Scientist: The target is a bacterial glutathione-dependent formaldehyde-activating enzyme: MASTTGGCLCGAARYRLTEAPTSYGACHCGMCRRWSGGIELGVQVMPGGITWEADETVETYASSVWAERGFCRTCGSNLFWRLTAEGPMQGMMSLSAGSLDDMSGLLFDTEVYIDAKPDSHAFAGERKRMTEADVMAMVNAGGAP

The starting design is a 71-residue minibinder: SQAETLRRIINIFKNKGSEEEKEALRKEIEESGNKKALFFFDAFNKAPPELLPIYFIIAYIFLVASEEARQ

Predicted complex (target, then binder):
Amino acid sequence: MASTTGGCLCGAARYRLTEAPTSYGACHCGMCRRWSGGIELGVQVMPGGITWEADETVETYASSVWAERGFCRTCGSNLFWRLTAEGPMQGMMSLSAGSLDDMSGLLFDTEVYIDAKPDSHAFAGERKRMTEADVMAMVNAGGAP
Amino acid sequence: SQAETLRRIINIFKNKGSEEEKEALRKEIEESGNKKALFFFDAFNKAPPELLPIYFIIAYIFLVASEEARQ
């Protein structure tokens, strides 16, 4: 069973989730690849789903006009992508799954932007894989072709 | 499914569905017990219009992808 607690490598940044996560996904997009140095594995956290018990070292980088990425400035651990745009979804977060104290029992259930993945590797097993076109088709649902 | 539900939500907000159509869909979602879909419906309904495209992307990734993998 996955933990409700986690933090950075050095222990200076610590958080608690309101619910234990059950699954995680991979993002293969270029931004996630460059930011993580590999493959970003994320746990989705709803607004209000995380409480920081120690956050003095948590620093953010505004990665777009609507979102930021958080990391520990002491040890460099990547911690999250977070929506910053004001509105009802503000604070929606993809929490780096490796920051959990225990990932046991998490289901690896999705990969997004699979069309950006290098051909040199692949995760074993079956799961939902979405291309950029798949994401855009959903965003454009209800629009006339 | 979560994908079908989300498509219906996105369609109603993109096509400027009537308040009656929105309330009917909301009630259907609420009665189904689908709490995440209800959150996204209410978030879309309150959203500044310029944020809806990013909201749709986030909802798809957060709601649909995880649910479909469990099936």
């Amino acid at each position: 069973m996955a933990s409700t607690t986690g933090g950075c490598l050095c222990g200076a940044a610590r958080y608690r989730l309101t619910e234990a996560p059950t699954s995680y996904g991979a993002c293969h997009c270029g931004m996630c690849r460059r930011w993580s140095g590999g493959i970003e594995l994320g746990v989705q956290v709803m607004p209000g789903g995380i409480t920081w018990e120690a956050d003095e070292t948590v620093e953010t980088y505004a990665s777009s006009v609507w979102a930021e990425r958080g990391f520990c400035r002491t040890c460099g651990s990547n911690l999250f992508w977070r929506l910053t745009a004001e509105g009802p979804m503000q604070g929606m977060m993809s929490l780096s799954a490796g920051s959990l104290d225990d990932m046991s029992g998490l289901l690896f259930d999705t990969e997004v932007y699979i069309d950006a993945k290098p051909d040199s590797h692949a995760f074993a097993g079956e799961r939902k894989r979405m291309t950029e076109a798949d994401v855009m088709a959903m965003v454009n649902a209800g629009g006339a072709p | 499914s979560q994908a079908e539900t989300l498509r219906r939500i996105i369609n109603i907000f993109k096509n400027k569905g009537s308040e009656e159509e929105k309330e009917a869909l909301r009630k259907e979602i609420e009665e189904s017990g689908n709490k995440k879909a209800l959150f996204f419906f209410d978030a879309f309904n309150k959203a500044p219009p310029e944020l809806l495209p990013i909201y749709f992307i986030i909802a798809y990734i957060f709601l649909v992808a995880s649910e479909e993998a469990r099936q």

How does it sit?

Colleague: The structures and binding effects here are all computed, not measured. The binder's first helix lies against the target's C-terminal stretch, around Met138. Its third helix sets Phe39 and Phe40 against target Met46, Met89 and Met92. Its fourth supplies a long hydrophobic face, including Tyr55, Ile58, Tyr60 and Phe62, followed by a salt bridge from Glu68 to target Lys128.

Scientist: What does Lys46Val do in the binder's third helix?

Colleague: The predicted effect is negative. Valine rests on target Pro88 as lysine did, while binder Ala65 loses target Thr110. Valine's low helix propensity may be the cost. The starting design remains the current lead.

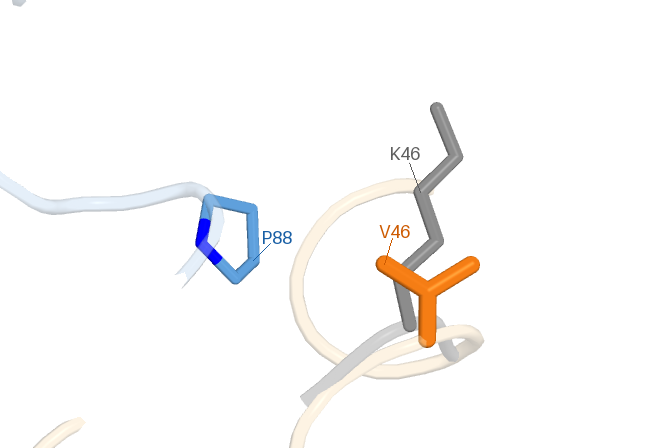
Lys46Val beside target Pro88, with the old side chain gray, the new one orange and the target blue. Each close-up shows one of several predicted models, with close polar atoms joined by dashes; the discussion ignores those that don't recur across predictions.

Scientist: And Ala47Met with Ile54Val?

Colleague: That pair is predicted to be very harmful. Loop residue Ala47 only grazed target Pro88, and Ile54 in the fourth helix lay against target Trp66. Afterwards the binder cannot be placed reliably. Crowding at the loop or poorer cover of the tryptophan could be responsible.

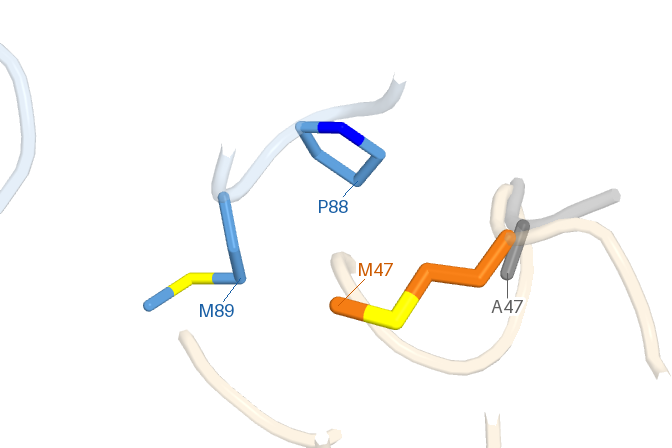
Ala47Met with target Pro88 and Met89.

Scientist: What about Asn11Ile in the first helix?

Colleague: It is predicted to be harmless, but brings no gain and is not kept. Isoleucine retains the contact with target Gly142 and adds Ala141. Meanwhile target Lys128 trades its salt bridge with binder Glu68 for contact with binder Val64, so the changes may cancel.

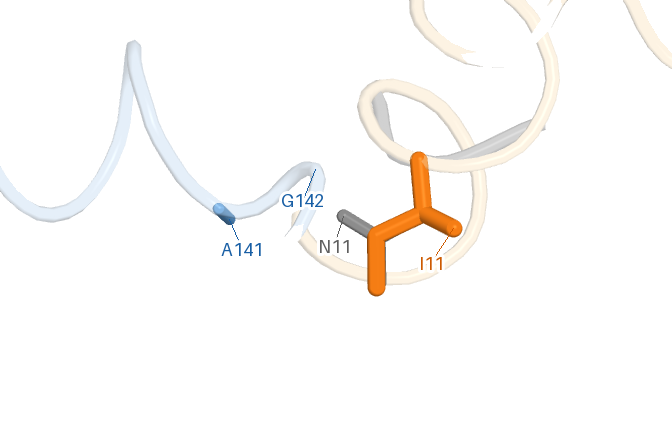
Asn11Ile near target Ala141 and Gly142.

Scientist: Suppose Asn11Ile comes with Tyr60His.

Colleague: Then the predicted effect is negative. Position 11 still meets target Gly142. Histidine keeps target Val135 and Met138 but loses Met130, and binder Ile57 slips off Val135. Since Asn11Ile alone was neutral, the likelier cause is the smaller, more polar ring on this hydrophobic patch.

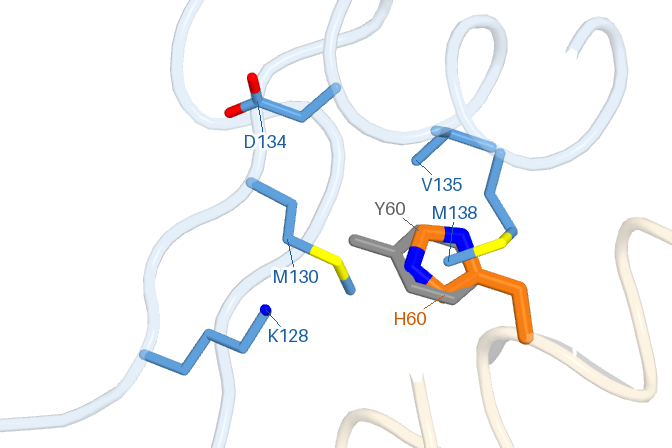
Tyr60His among target Lys128, Met130, Asp134, Val135 and Met138.

Scientist: How does Lys46Glu with Glu50Pro fare?

Colleague: The predicted effect is strongly negative. Lys46 touched target Pro88, while Glu50 in the fourth helix had no consistent partner. With both mutations, no dependable binding arrangement emerges. Proline might distort the start of that helix, though this step cannot separate the two.

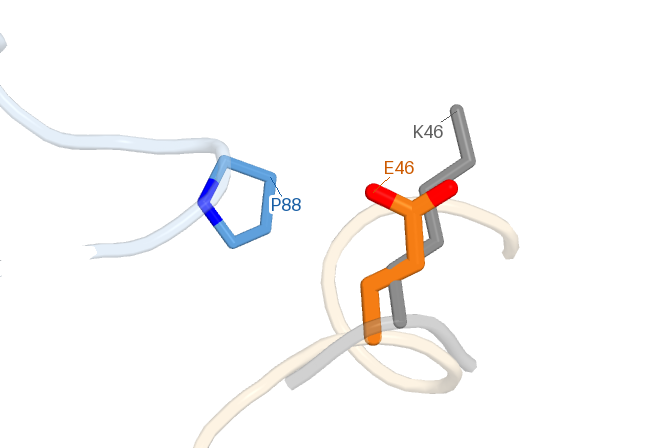
Lys46Glu next to target Pro88.

Scientist: What happens with Ala3Phe, near the binder's N-terminus?

Colleague: It is predicted to be harmful. Phenylalanine settles on target Met138, which alanine hardly reached, and binder Leu51 gains target Trp66. However, binder Asn11 leaves target Gly142, and binder Lys14 loses its hydrogen bond to the backbone of target Val139. The bulky ring may disturb contacts further along its helix.

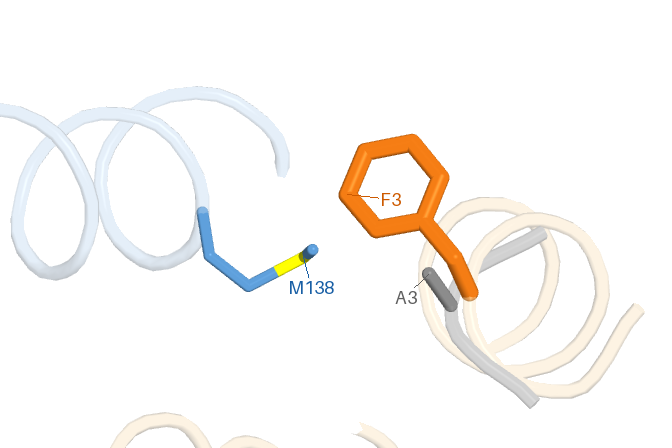
Ala3Phe with target Met138.

Scientist: And Phe44Leu in the third helix?

Colleague: That is predicted to be severely harmful. Phe44 only brushed target Met89, yet with leucine the complex has no reliable arrangement. So slight a contact does not explain this; perhaps the ring supports the binder's own fold.

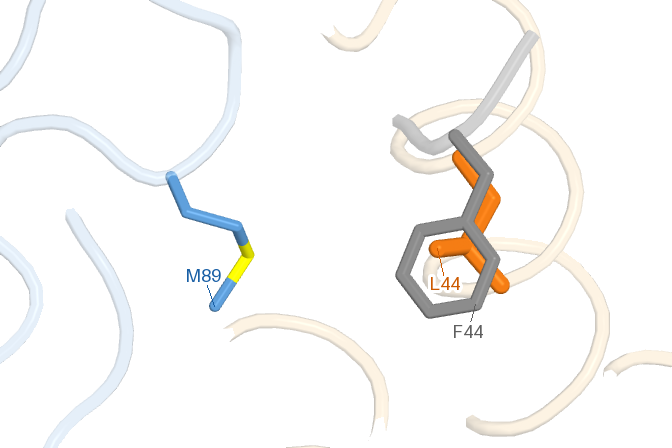
Phe44Leu near target Met89.

Scientist: What comes of Asn11Asp with Tyr60Trp?

Colleague: A large negative effect is predicted. Aspartate gives up target Gly142. Tryptophan keeps target Met130 and Met138 and reaches Thr110 and Lys128, but leaves Val135. Despite some gains elsewhere, binder Phe39, Phe40 and Ile58 lose target Pro47, Met92 and Trp81 respectively. Either mutation could be unsettling the hydrophobic center of the interface.

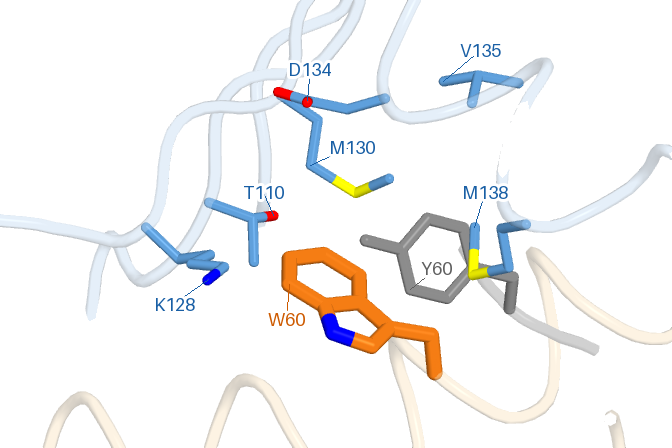
Tyr60Trp amid target Thr110, Lys128, Met130, Asp134, Val135 and Met138.

Scientist: How about Leu51Ile, early in the fourth helix?

Colleague: The predicted effect is negative. The side chain moves from target Ala85 to Trp66, and binder Lys14 loses its hydrogen bond to the backbone of target Val139. The two residues are isomers, so where the side chain branches seems to matter.

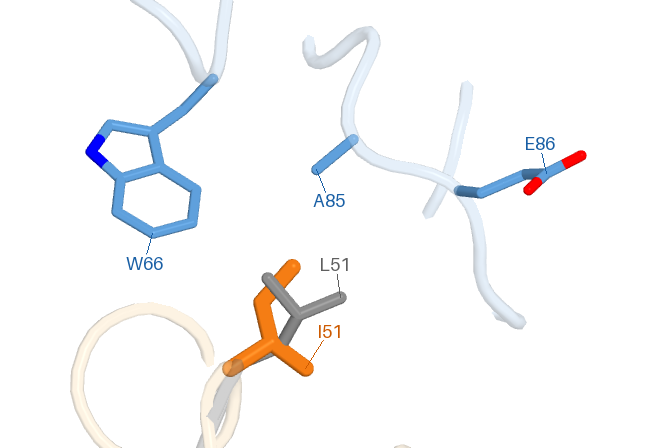
Leu51Ile with target Trp66, Ala85 and Glu86.

Scientist: What does Lys46Glu do alone?

Colleague: It is predicted to be helpful, and this design becomes the current lead. Glutamate touches target Pro88 just as lysine did, so contacts do not explain the gain. It may offer a more suitable charge than lysine while fitting a helix better than valine. This also implicates Glu50Pro, alone or in combination, in the earlier pair's result.

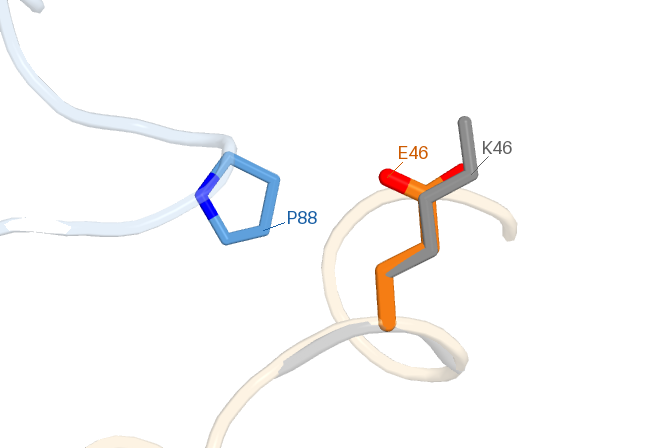
Lys46Glu alongside target Pro88.

Scientist: On that background, what about Lys14Arg with Ser66Pro?

Colleague: The predicted effect is positive, and both are carried forward. Lys14 had concentrated on target Asn140, whereas arginine hydrogen-bonds to the backbone of target Ala137 and Met138, a task suited to its broad guanidinium group. Ser66 skimmed target Asp109, while proline sits against Thr110. Other contacts rearrange too, with binder Arg7 coming near the like charge of target Lys128. Neither mutation can take sole credit.

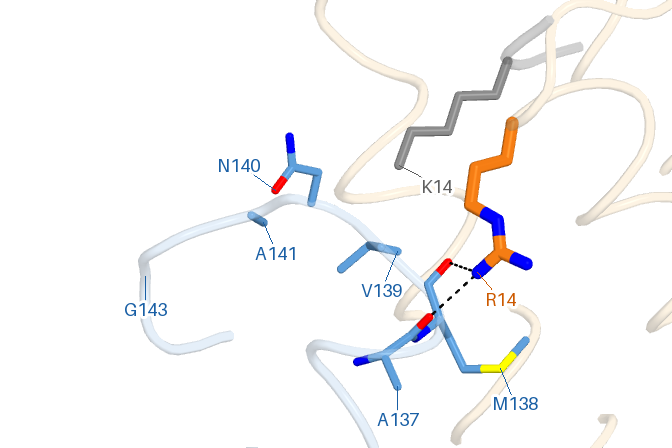
Lys14Arg with target Ala137, Met138, Val139, Asn140, Ala141 and Gly143.

Scientist: And Phe40Tyr together with Tyr60Glu?

Colleague: This step is predicted to be very harmful. Tyr40 exchanges target Met46 for a hydrogen bond to Gln44. Glu60 forms a salt bridge with target Lys128 but abandons Met130 and Val135. The binder shifts, and its Ile10 loses target Met138. A new charge pair probably cannot replace an aromatic ring on that nonpolar surface.

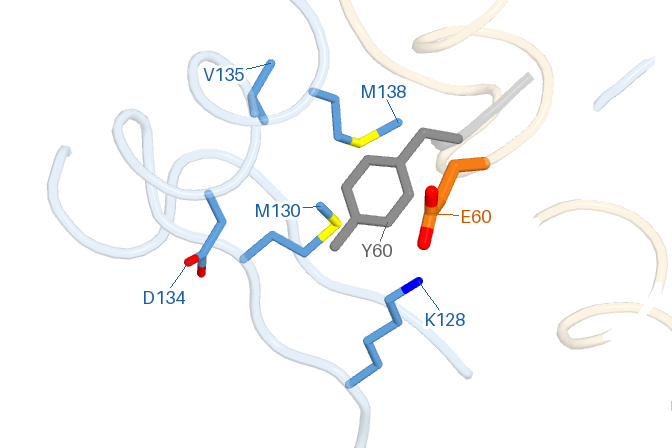
Tyr60Glu among target Lys128, Met130, Asp134, Val135 and Met138.

Scientist: What is the effect of Ile29Val in the second helix?

Colleague: The predicted effect is neutral, so the current lead stays. Neither side chain has a lasting contact with the target. Binder Phe44 and Ile61 lose touch with target Met89 and Val135 respectively, at no apparent cost.

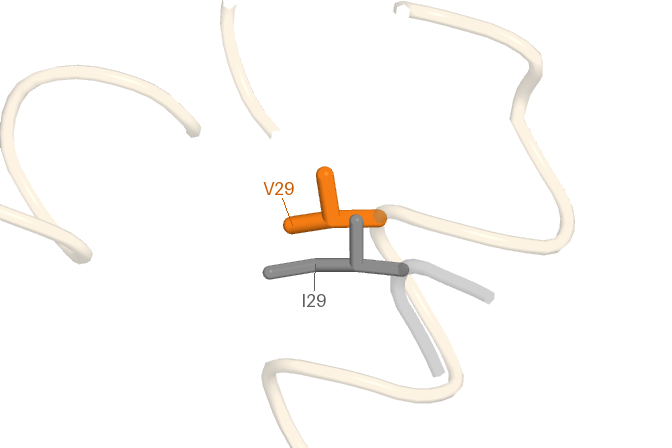
Ile29Val, with no target residue close enough to draw.

Scientist: How do Phe39Arg and Glu68Gln fare together?

Colleague: Their predicted effect is strongly negative. Arginine keeps target Met46 and hydrogen-bonds to the backbone of Pro47, but loses the ring's packing against Pro47 and Met89. Glutamine forfeits the salt bridge to target Lys128. Both a hydrophobic anchor and a charge pair are disrupted, and either loss could matter.

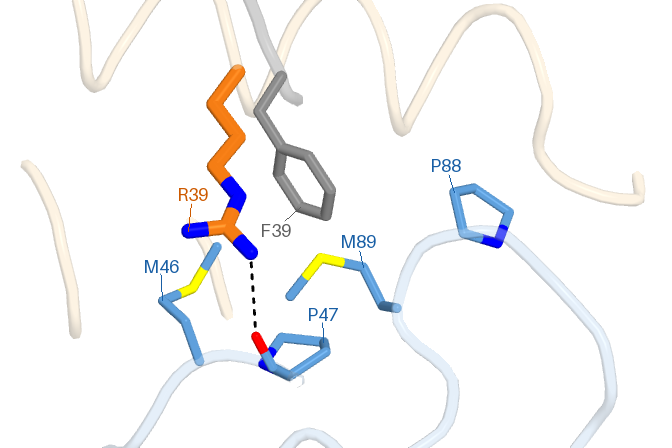
Phe39Arg with target Met46, Pro47, Pro88 and Met89.

Scientist: What about Leu6Gln with Phe40Tyr?

Colleague: The pair is predicted to be helpful and joins the current lead. Position 6 has no stable target contact just before or after this step. Tyr40 keeps target Met89 and Met92 and adds a hydrogen bond to Gln44. It leaves target Met46, but binder Lys36 now covers that residue and also bonds to Gln44. The hydroxyl plausibly suits this polar edge, though Leu6Gln may contribute. Tyr60Glu now looks the likelier culprit in the earlier pairing.

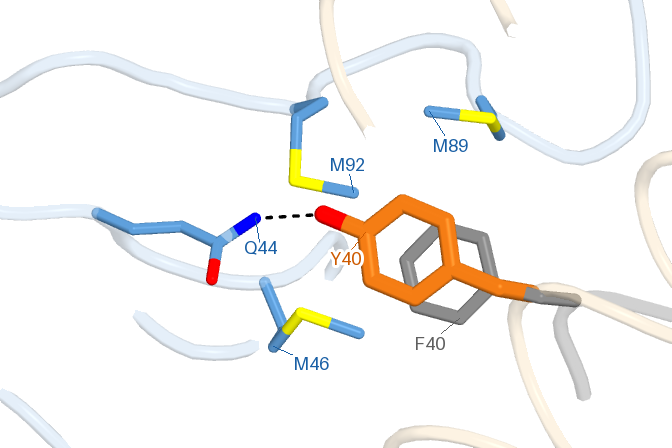
Phe40Tyr with target Gln44, Met46, Met89 and Met92.

Scientist: And Phe44Ile with Ile61Thr?

Colleague: That combination is predicted to be harmful. Position 44 still only grazes target Met89. Threonine keeps target Val112 and adds Met130 and Val135, but the binder shifts: its Asn15 loses a hydrogen bond to the backbone of target Gly142, and its Phe62 leaves target Gln44. The cause could be a polar group in nonpolar surroundings, or removal of the ring at 44, as with Phe44Leu.

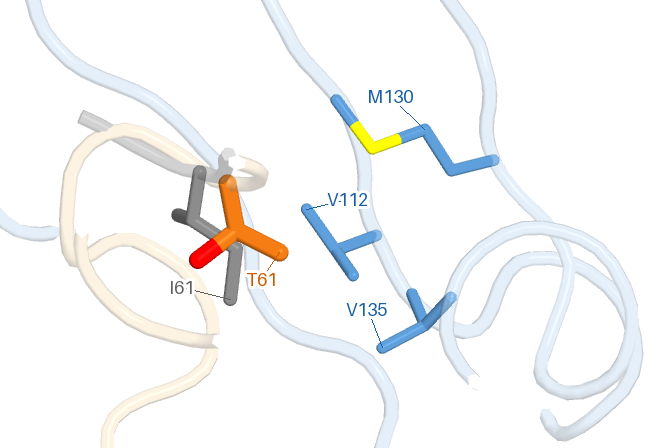
Ile61Thr near target Val112, Met130 and Val135.

Scientist: Which design comes out best overall?

Colleague: The one carrying Leu6Gln, Lys14Arg, Phe40Tyr, Lys46Glu and Ser66Pro. It is predicted to be far better than the start, with a confidently modelled interface: SQAETQRRIINIFRNKGSEEEKEALRKEIEESGNKKALFYFDAFNEAPPELLPIYFIIAYIFLVAPEEARQ

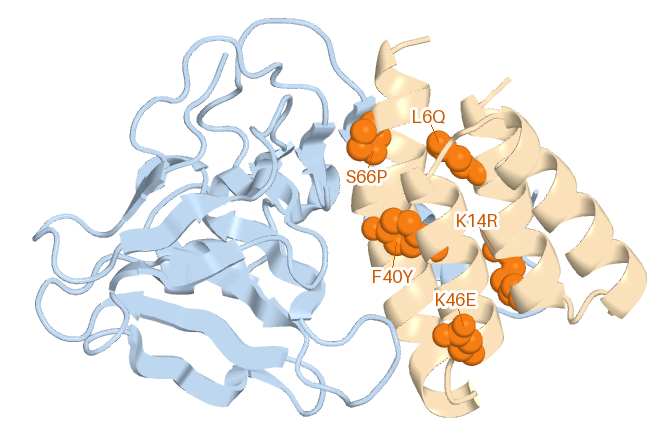
The final complex, with the target pale blue, the binder pale orange and side chains that differ from the start as orange spheres.

Scientist: So what does this target want from a binder?

Colleague: The predictions favor hydrophobic cover for two methionine-rich surfaces. Binder Phe39, Tyr40, Tyr55 and Ile58 cover the one around target Met46, Met89 and Met92. Binder Ile10, Phe56, Ile57 and Tyr60 cover the other, around target Met130, Val135 and Met138. Tyrosine looks best at 60, although each replacement came with another mutation.

At the edges, they favor polar partners: binder Arg14 for the target's C-terminal backbone, Lys36 and Tyr40 for target Gln44, and Glu68 for target Lys128. In the binder, glutamate is preferred at 46 and leucine at 51, and Phe44 seems worth keeping despite its slight contact.

They disfavor designs that put charges in place of the rings at 39 or 60, or add bulk at 3. Proline appears to depend on its site, featuring in a favored pair at 66 and a strongly disfavored one at 50. Above all, they argue against gaining a new contact at the expense of the existing hydrophobic fit.